Biochemist: The target is a NadR/Ttd14 AAA domain-containing protein from unclassified Candidatus Melainabacteria.

Target sequence: MLNKSPKRIVIIGSAGVGKTTLLNNLKKKIDLKTIPETAREICNQSGYKSIYEIKDPDKFRFLVLNEQIKFEEKYKEFLSDRSTIDCWVHWVRWSWNIKRTFESENYFKLAYAQALKYSDIIYIPRMFKSKDDGFRWSDEDYQRQVDRLFREILLEWELTKRTFIVESKNLKDRVKEVMKYLKSY

Starting minibinder: DNEEIRDFVFFLMDIVFDYLDNPDDSDEEDEELAKEAFEIIEEILFRYLPNSPFSKLLLRVLR

Modelled complex:
Amino acid sequence: MLNKSPKRIVIIGSAGVGKTTLLNNLKKKIDLKTIPETAREICNQSGYKSIYEIKDPDKFRFLVLNEQIKFEEKYKEFLSDRSTIDCWVHWVRWSWNIKRTFESENYFKLAYAQALKYSDIIYIPRMFKSKDDGFRWSDEDYQRQVDRLFREILLEWELTKRTFIVESKNLKDRVKEVMKYLKSY
Amino acid sequence: DNEEIRDFVFFLMDIVFDYLDNPDDSDEEDEELAKEAFEIIEEILFRYLPNSPFSKLLLRVLR
């Protein structure tokens, strides 16, 4: 009797926190269509060997956003590796262009509107401290900044009540936590 | 340039967030540094990105 909203479940977090591994294990236990990492799928379909072959990163980020929305609307119920929240976070961190604010406003509107449709947001926070020499930023510093943006955007978009924060570092415990959360409603 | 300004803002945000996340471990010098960093961020956002959703996000987070 509980048909209030479709199950639109997304796994979010900075690069390297284990989103894809968690999705691959959850899909064995949940009967939902899965959306793999859209950016990687576009690269594979286009014949690109890596993202470094992409000459216009902002155009690529729009393509990723539009393809993410397309699959979310096609499936209606799904389990996704990344989301339009990830899209906006990455736009804010890397696509910020003070000379072209109109494009950022359009990107935001599309990502935000779509994110409001998610039923459950599974957030994997970054769980270790950055350890650099302080002279120059490492990839870890960038991902720590990205992780901070996830937290702040979830608050700004008022999505925290739909967000389950993964606390365990161990995959088996993560799967248990998420399955318990999803069954509790 | 645009990337340098962006990365400078995120550098300053690290200073502000480190203070906000650890207020009990901070002294008056750390507090003053965080206030100065926030003021610079505010000036940059006001000058270059007024009223954008990007600016609204960052200013709200820092307040």

Structural biologist: None of these binders has been made or assayed, so all structures and outcomes are predictions.

Biochemist: The first round changes binder Ile41 to Val, in helix 2. What happens?

Structural biologist: Predicted affinity is about the same, so the starting design remains the incumbent. Neither version is placed reliably on the target.

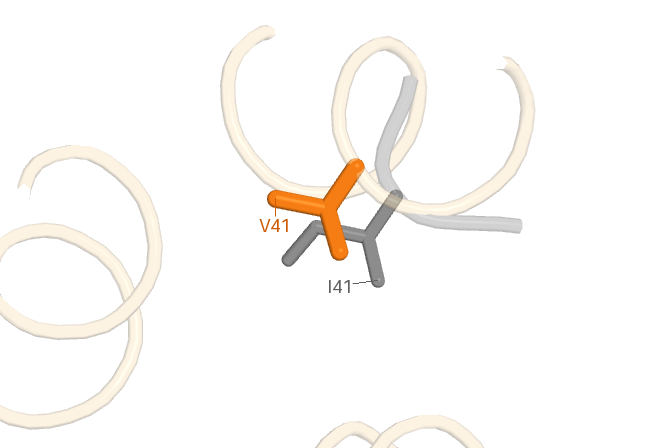
Ile41 to Val, with no target residue near enough to draw; close-ups show old side chains in gray, new ones in orange and target residues in blue. The close-ups each come from a single predicted structure, whose polar contacts are dashed; some don't hold up in repeat predictions, and the text doesn't count them.

Biochemist: What about Glu31 to Lys, also in helix 2?

Structural biologist: It scores about level with the incumbent and is dropped. Reversing this charge leaves the docking uncertain.

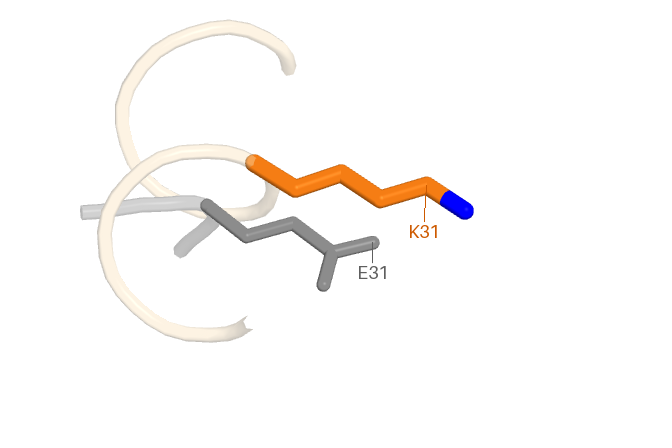
Glu31 to Lys, with no target residue close enough to show.

Biochemist: And Arg6 to Glu in helix 1, with Leu49 to Met in a loop?

Structural biologist: The pair is predicted to bind worse. Without a trustworthy pose, I cannot blame either substitution.

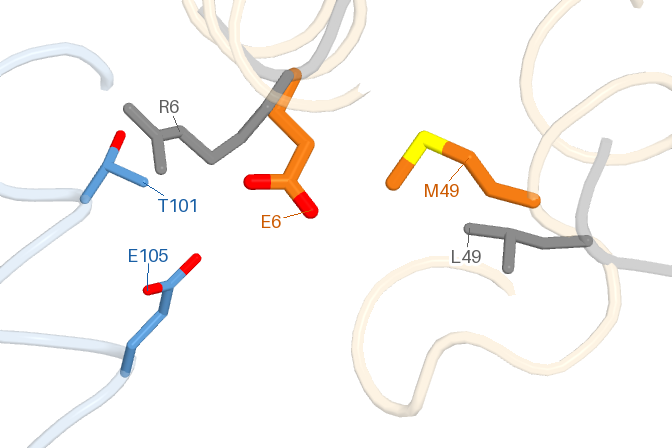
Arg6 to Glu and Leu49 to Met near target Thr101 and Glu105, with the old binder overlaid on the new pose.

Biochemist: Arg6 to Trp, with Pro53 to Ala in the loop?

Structural biologist: Predicted affinity falls. A charge and a rigid loop residue both go, but there are no dependable contacts to explain the loss.

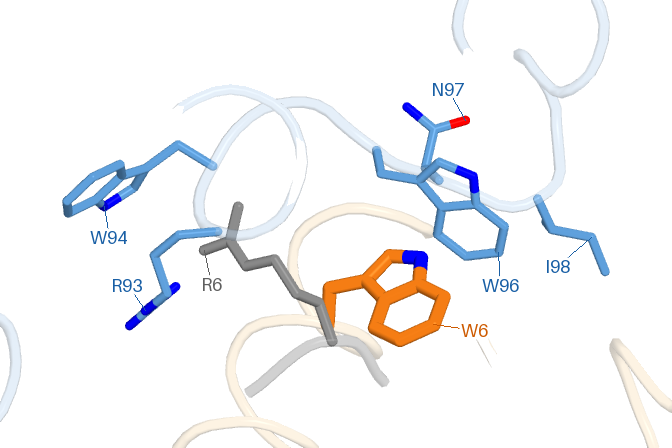
Arg6 to Trp near target Arg93, Trp94 and Trp96.

Biochemist: How does Asn2 to Asp fare, early in helix 1?

Structural biologist: Predicted binding hardly changes, and the added negative charge does not settle the binder's placement.

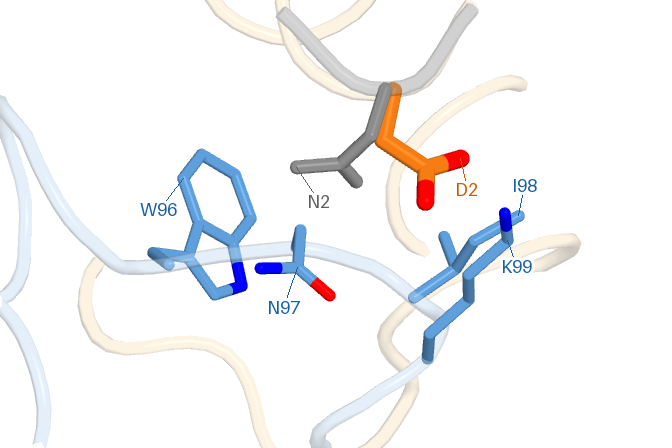
Asn2 to Asp near target Trp96, Asn97 and Ile98.

Biochemist: And Leu49 to Val?

Structural biologist: It roughly ties with the incumbent, which stays. The pose is still unresolved with this shorter loop side chain.

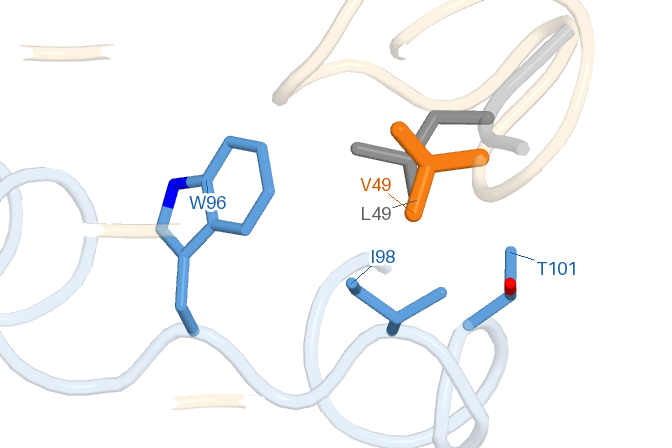
Leu49 to Val near target Trp96, Ile98 and Thr101.

Biochemist: What of Tyr48 to Glu in helix 2, plus Leu57 to Tyr in helix 3?

Structural biologist: That scores below the incumbent, still the starting design. The docking is too uncertain to say why.

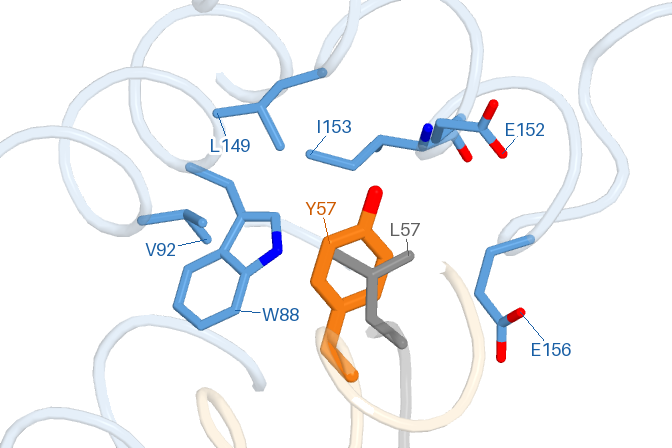
Leu57 to Tyr near target Val92, Leu149, Glu152 and Ile153.

Biochemist: Asp14 to Asn in helix 1, with Phe46 to Asn in helix 2?

Structural biologist: Predicted affinity rises sharply, making this the incumbent. A credible pose emerges, in which binder Asn14 rests against target Asp141 and hydrogen-bonds to Gln145. Binder Asn46 makes no consistent target contact. Removing a negative charge beside Asp141 plausibly relieves repulsion, but the substitutions arrive together, so neither earns sole credit.

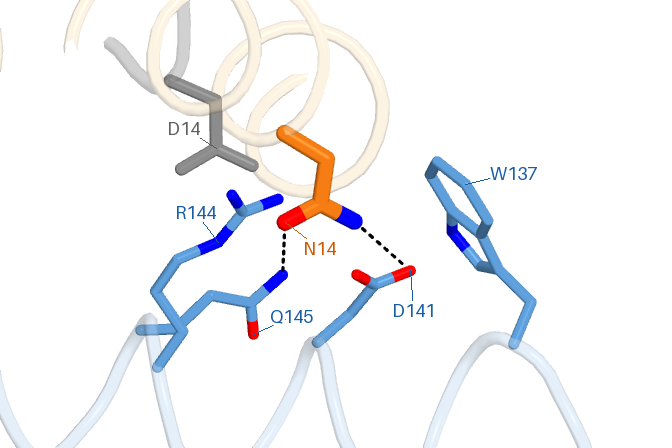
Asp14 to Asn near target Asp141, Arg144 and Gln145.

Biochemist: From there, Phe10 to Tyr in helix 1 and Leu58 to Ala in helix 3?

Structural biologist: The variant is predicted to bind far worse. In the incumbent, Phe10 lies against target Arg93, Trp96 and Gln145, while Leu58 meets target Val92 and Trp96. The variant has no reliable placement. Burying a hydroxyl, losing hydrophobic bulk, or both could be responsible.

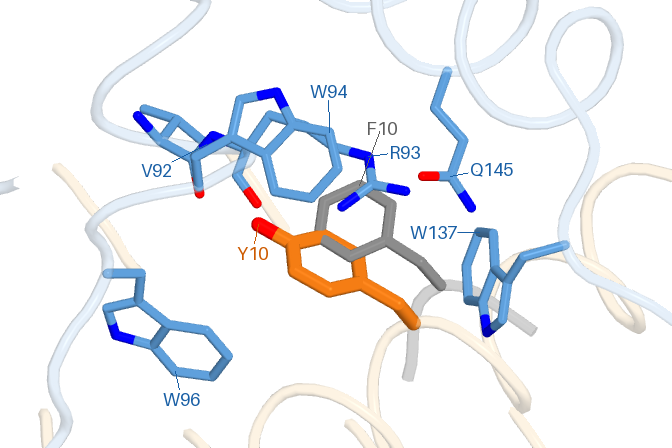
Phe10 to Tyr near target Arg93, Trp96 and Gln145.

Biochemist: What does Leu58 to Pro do alone?

Structural biologist: Predicted affinity falls steeply. Binder residue 58 leaves target Val92 and Trp96 for Glu152 and Glu156. Binder Asp18 gains a salt bridge to target Arg148, but binder Asn14 loses its contacts. Proline probably distorts helix 3, besides removing leucine's hydrophobic packing.

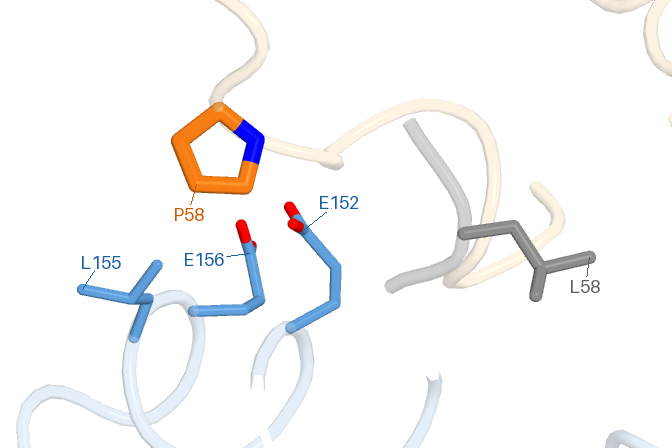
Leu58 to Pro near target Glu152 and Glu156, with the old binder overlaid on the new pose.

Biochemist: And Asn2 to Asp on this incumbent?

Structural biologist: Predicted affinity holds about steady, so Asn2 stays. Both residues touch target Trp96 and Ile98, and the hydrogen bond moves from the backbone of Trp96 to that of Ile98, apparently an even trade.

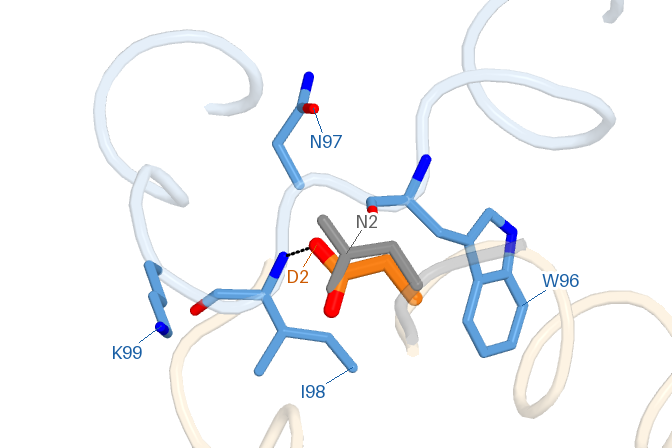
Asn2 to Asp beside target Trp96, Ile98 and Lys99.

Biochemist: Next, Phe10 to Glu, with Arg60 to Lys in helix 3?

Structural biologist: This round scores far below the incumbent. Binder Glu10 forms a salt bridge with target Arg93 but gives up the ring's packing, and binder Asn2 and Ile5 no longer nestle against target Trp96. Binder Lys60 keeps arginine's salt bridges to target Glu152 and Glu156, though it stops packing against the latter. Losing the ring seems the likelier cause, but the pair cannot establish that.

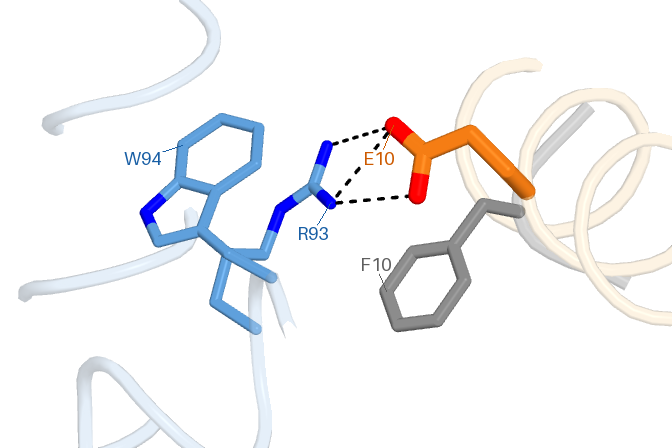
Phe10 to Glu near target Arg93 and Trp94, with the old binder overlaid on the new pose.

Biochemist: What about Ser52 to Ala, in the loop?

Structural biologist: It is predicted to bind better and becomes the incumbent. The serine has no lasting target contact, and the alanine only grazes target Thr101. So slight a contact explains little; an effect on the loop's shape is possible.

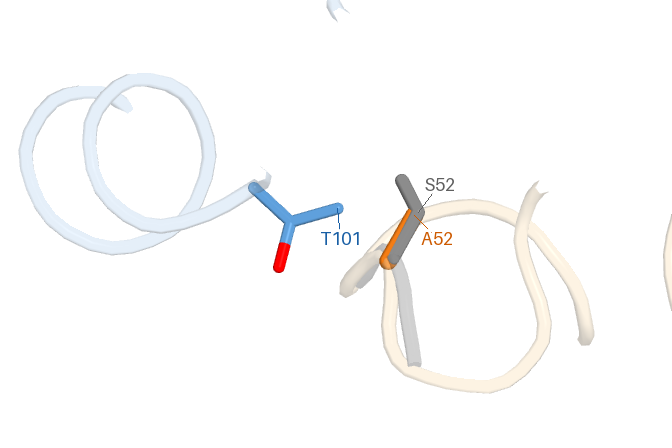
Ser52 to Ala near target Thr101.

Biochemist: And Arg6 to Tyr?

Structural biologist: Predicted affinity falls a long way. Binder Arg6 lies along target Trp94 and Trp96 and hydrogen-bonds to the Trp94 backbone, despite the like charge of target Arg93 nearby. With tyrosine, the pose becomes uncertain. Arginine's reach and hydrogen bonding may outweigh the repulsion, which would also fit the earlier paired substitutions to Glu and Trp.

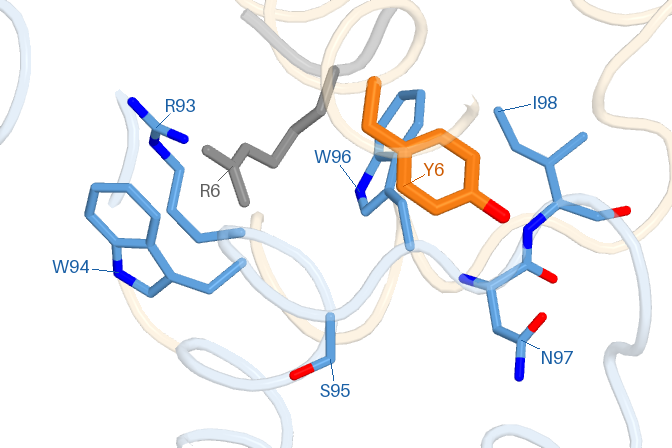
Arg6 to Tyr, overlaid on the earlier design's pose, near target Arg93, Trp94 and Trp96.

Biochemist: How about Leu58 to Tyr with Arg60 to Trp?

Structural biologist: Together they are predicted to bind much worse. The incumbent's Leu58 contacts target Val92 and Trp96, and its Arg60 pairs with target Glu152 and Glu156, whereas the variant docks unconvincingly. Tyrosine may crowd the hydrophobic patch, and tryptophan cannot form those salt bridges. Either could matter.

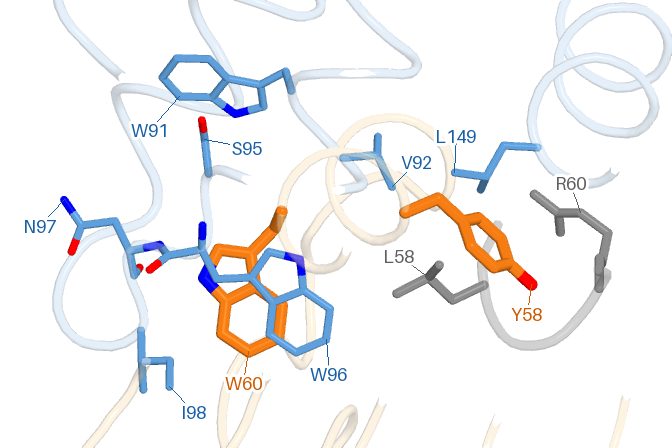
Leu58 to Tyr and Arg60 to Trp, overlaid on the earlier design's pose, with target Val92, Trp96 and Leu149.

Biochemist: Ile41 to Val again, now with Ser55 to Thr in helix 3?

Structural biologist: The pair scores above the incumbent, and both substitutions are kept. Neither position steadily touches the target, before or after. Elsewhere, binder Asn2 shifts its packing from target Ile98 to Asn97 and gains a hydrogen bond to the Ile98 backbone, while binder Phe10 loses its backbone hydrogen bond to target Gln145. These changes do not clearly explain the gain. Val41 alone is neutral in the starting design, but that different background cannot single out Thr55.

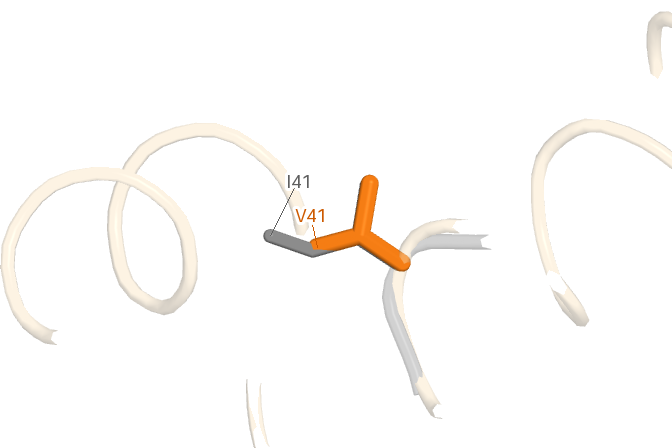
Ile41 to Val, with no target residue within drawing range.

Biochemist: And Ile5 to Trp in helix 1, with Val61 to His in helix 3?

Structural biologist: Predicted affinity falls heavily. Binder residue 5 still meets target Trp96 and Ile98, but His61 loses valine's contacts with target Arg148, Leu149 and Glu152. The binder shifts, its Asp7 gaining a salt bridge to target Arg93 while its Asn14 leaves target Asp141. Extra bulk at 5 or a larger, polar residue at 61 could drive that movement.

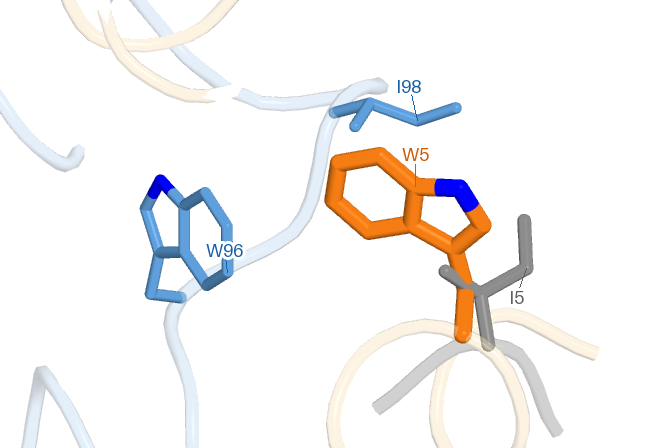
Ile5 to Trp near target Trp96 and Ile98.

Biochemist: Which design comes out best overall?

Structural biologist: The one carrying Asp14 to Asn, Ile41 to Val, Phe46 to Asn, Ser52 to Ala and Ser55 to Thr. It is predicted to bind far better than the start, with a confidently modelled interface.

Final sequence: DNEEIRDFVFFLMNIVFDYLDNPDDSDEEDEELAKEAFEIVEEILNRYLPNAPFTKLLLRVLR

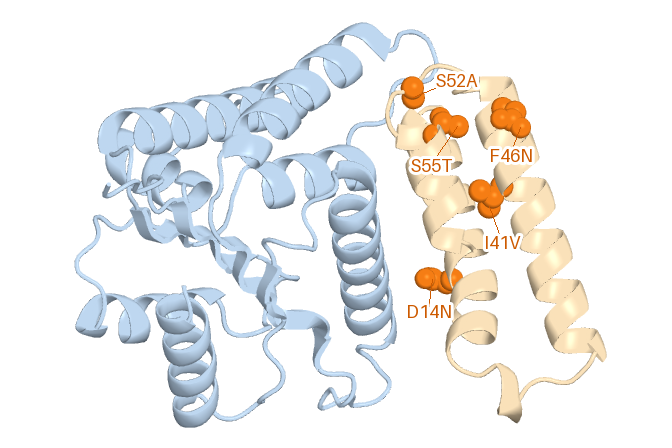
The final complex, with the target pale blue, the binder pale orange and side chains that differ from the start as orange spheres.

Biochemist: So what does this target want from a binder?

Structural biologist: The predictions favor hydrophobic cover for target Trp96, supplied by binder Ile5, Val9, Phe10, Leu45, Leu49, Phe54 and Leu58. Binder Pro53 extends the interface to target Trp88 and Phe108, while binder Leu57 and Val61 cover target Leu149.

Around that core, they favor matched polar groups. Binder Asn2 and Arg6 hydrogen-bond to the target backbone, and neutral Asn14 sits beside target Asp141. Binder Asp18 pairs with target Arg144, binder Asp21 with target Arg126, Arg144 and Arg148, and binder Arg60 with target Glu152 and Glu156. Many of these preferences rest on modelled contacts alone.

The clearest things to avoid are tyrosine at binder position 6 and proline at 58. Paired substitutions also caution against replacing Phe10, resizing Leu58, removing the charge at 60, or enlarging residues 5 and 61. The predictions favor keeping that core intact and making small changes at its margins, such as alanine at 52.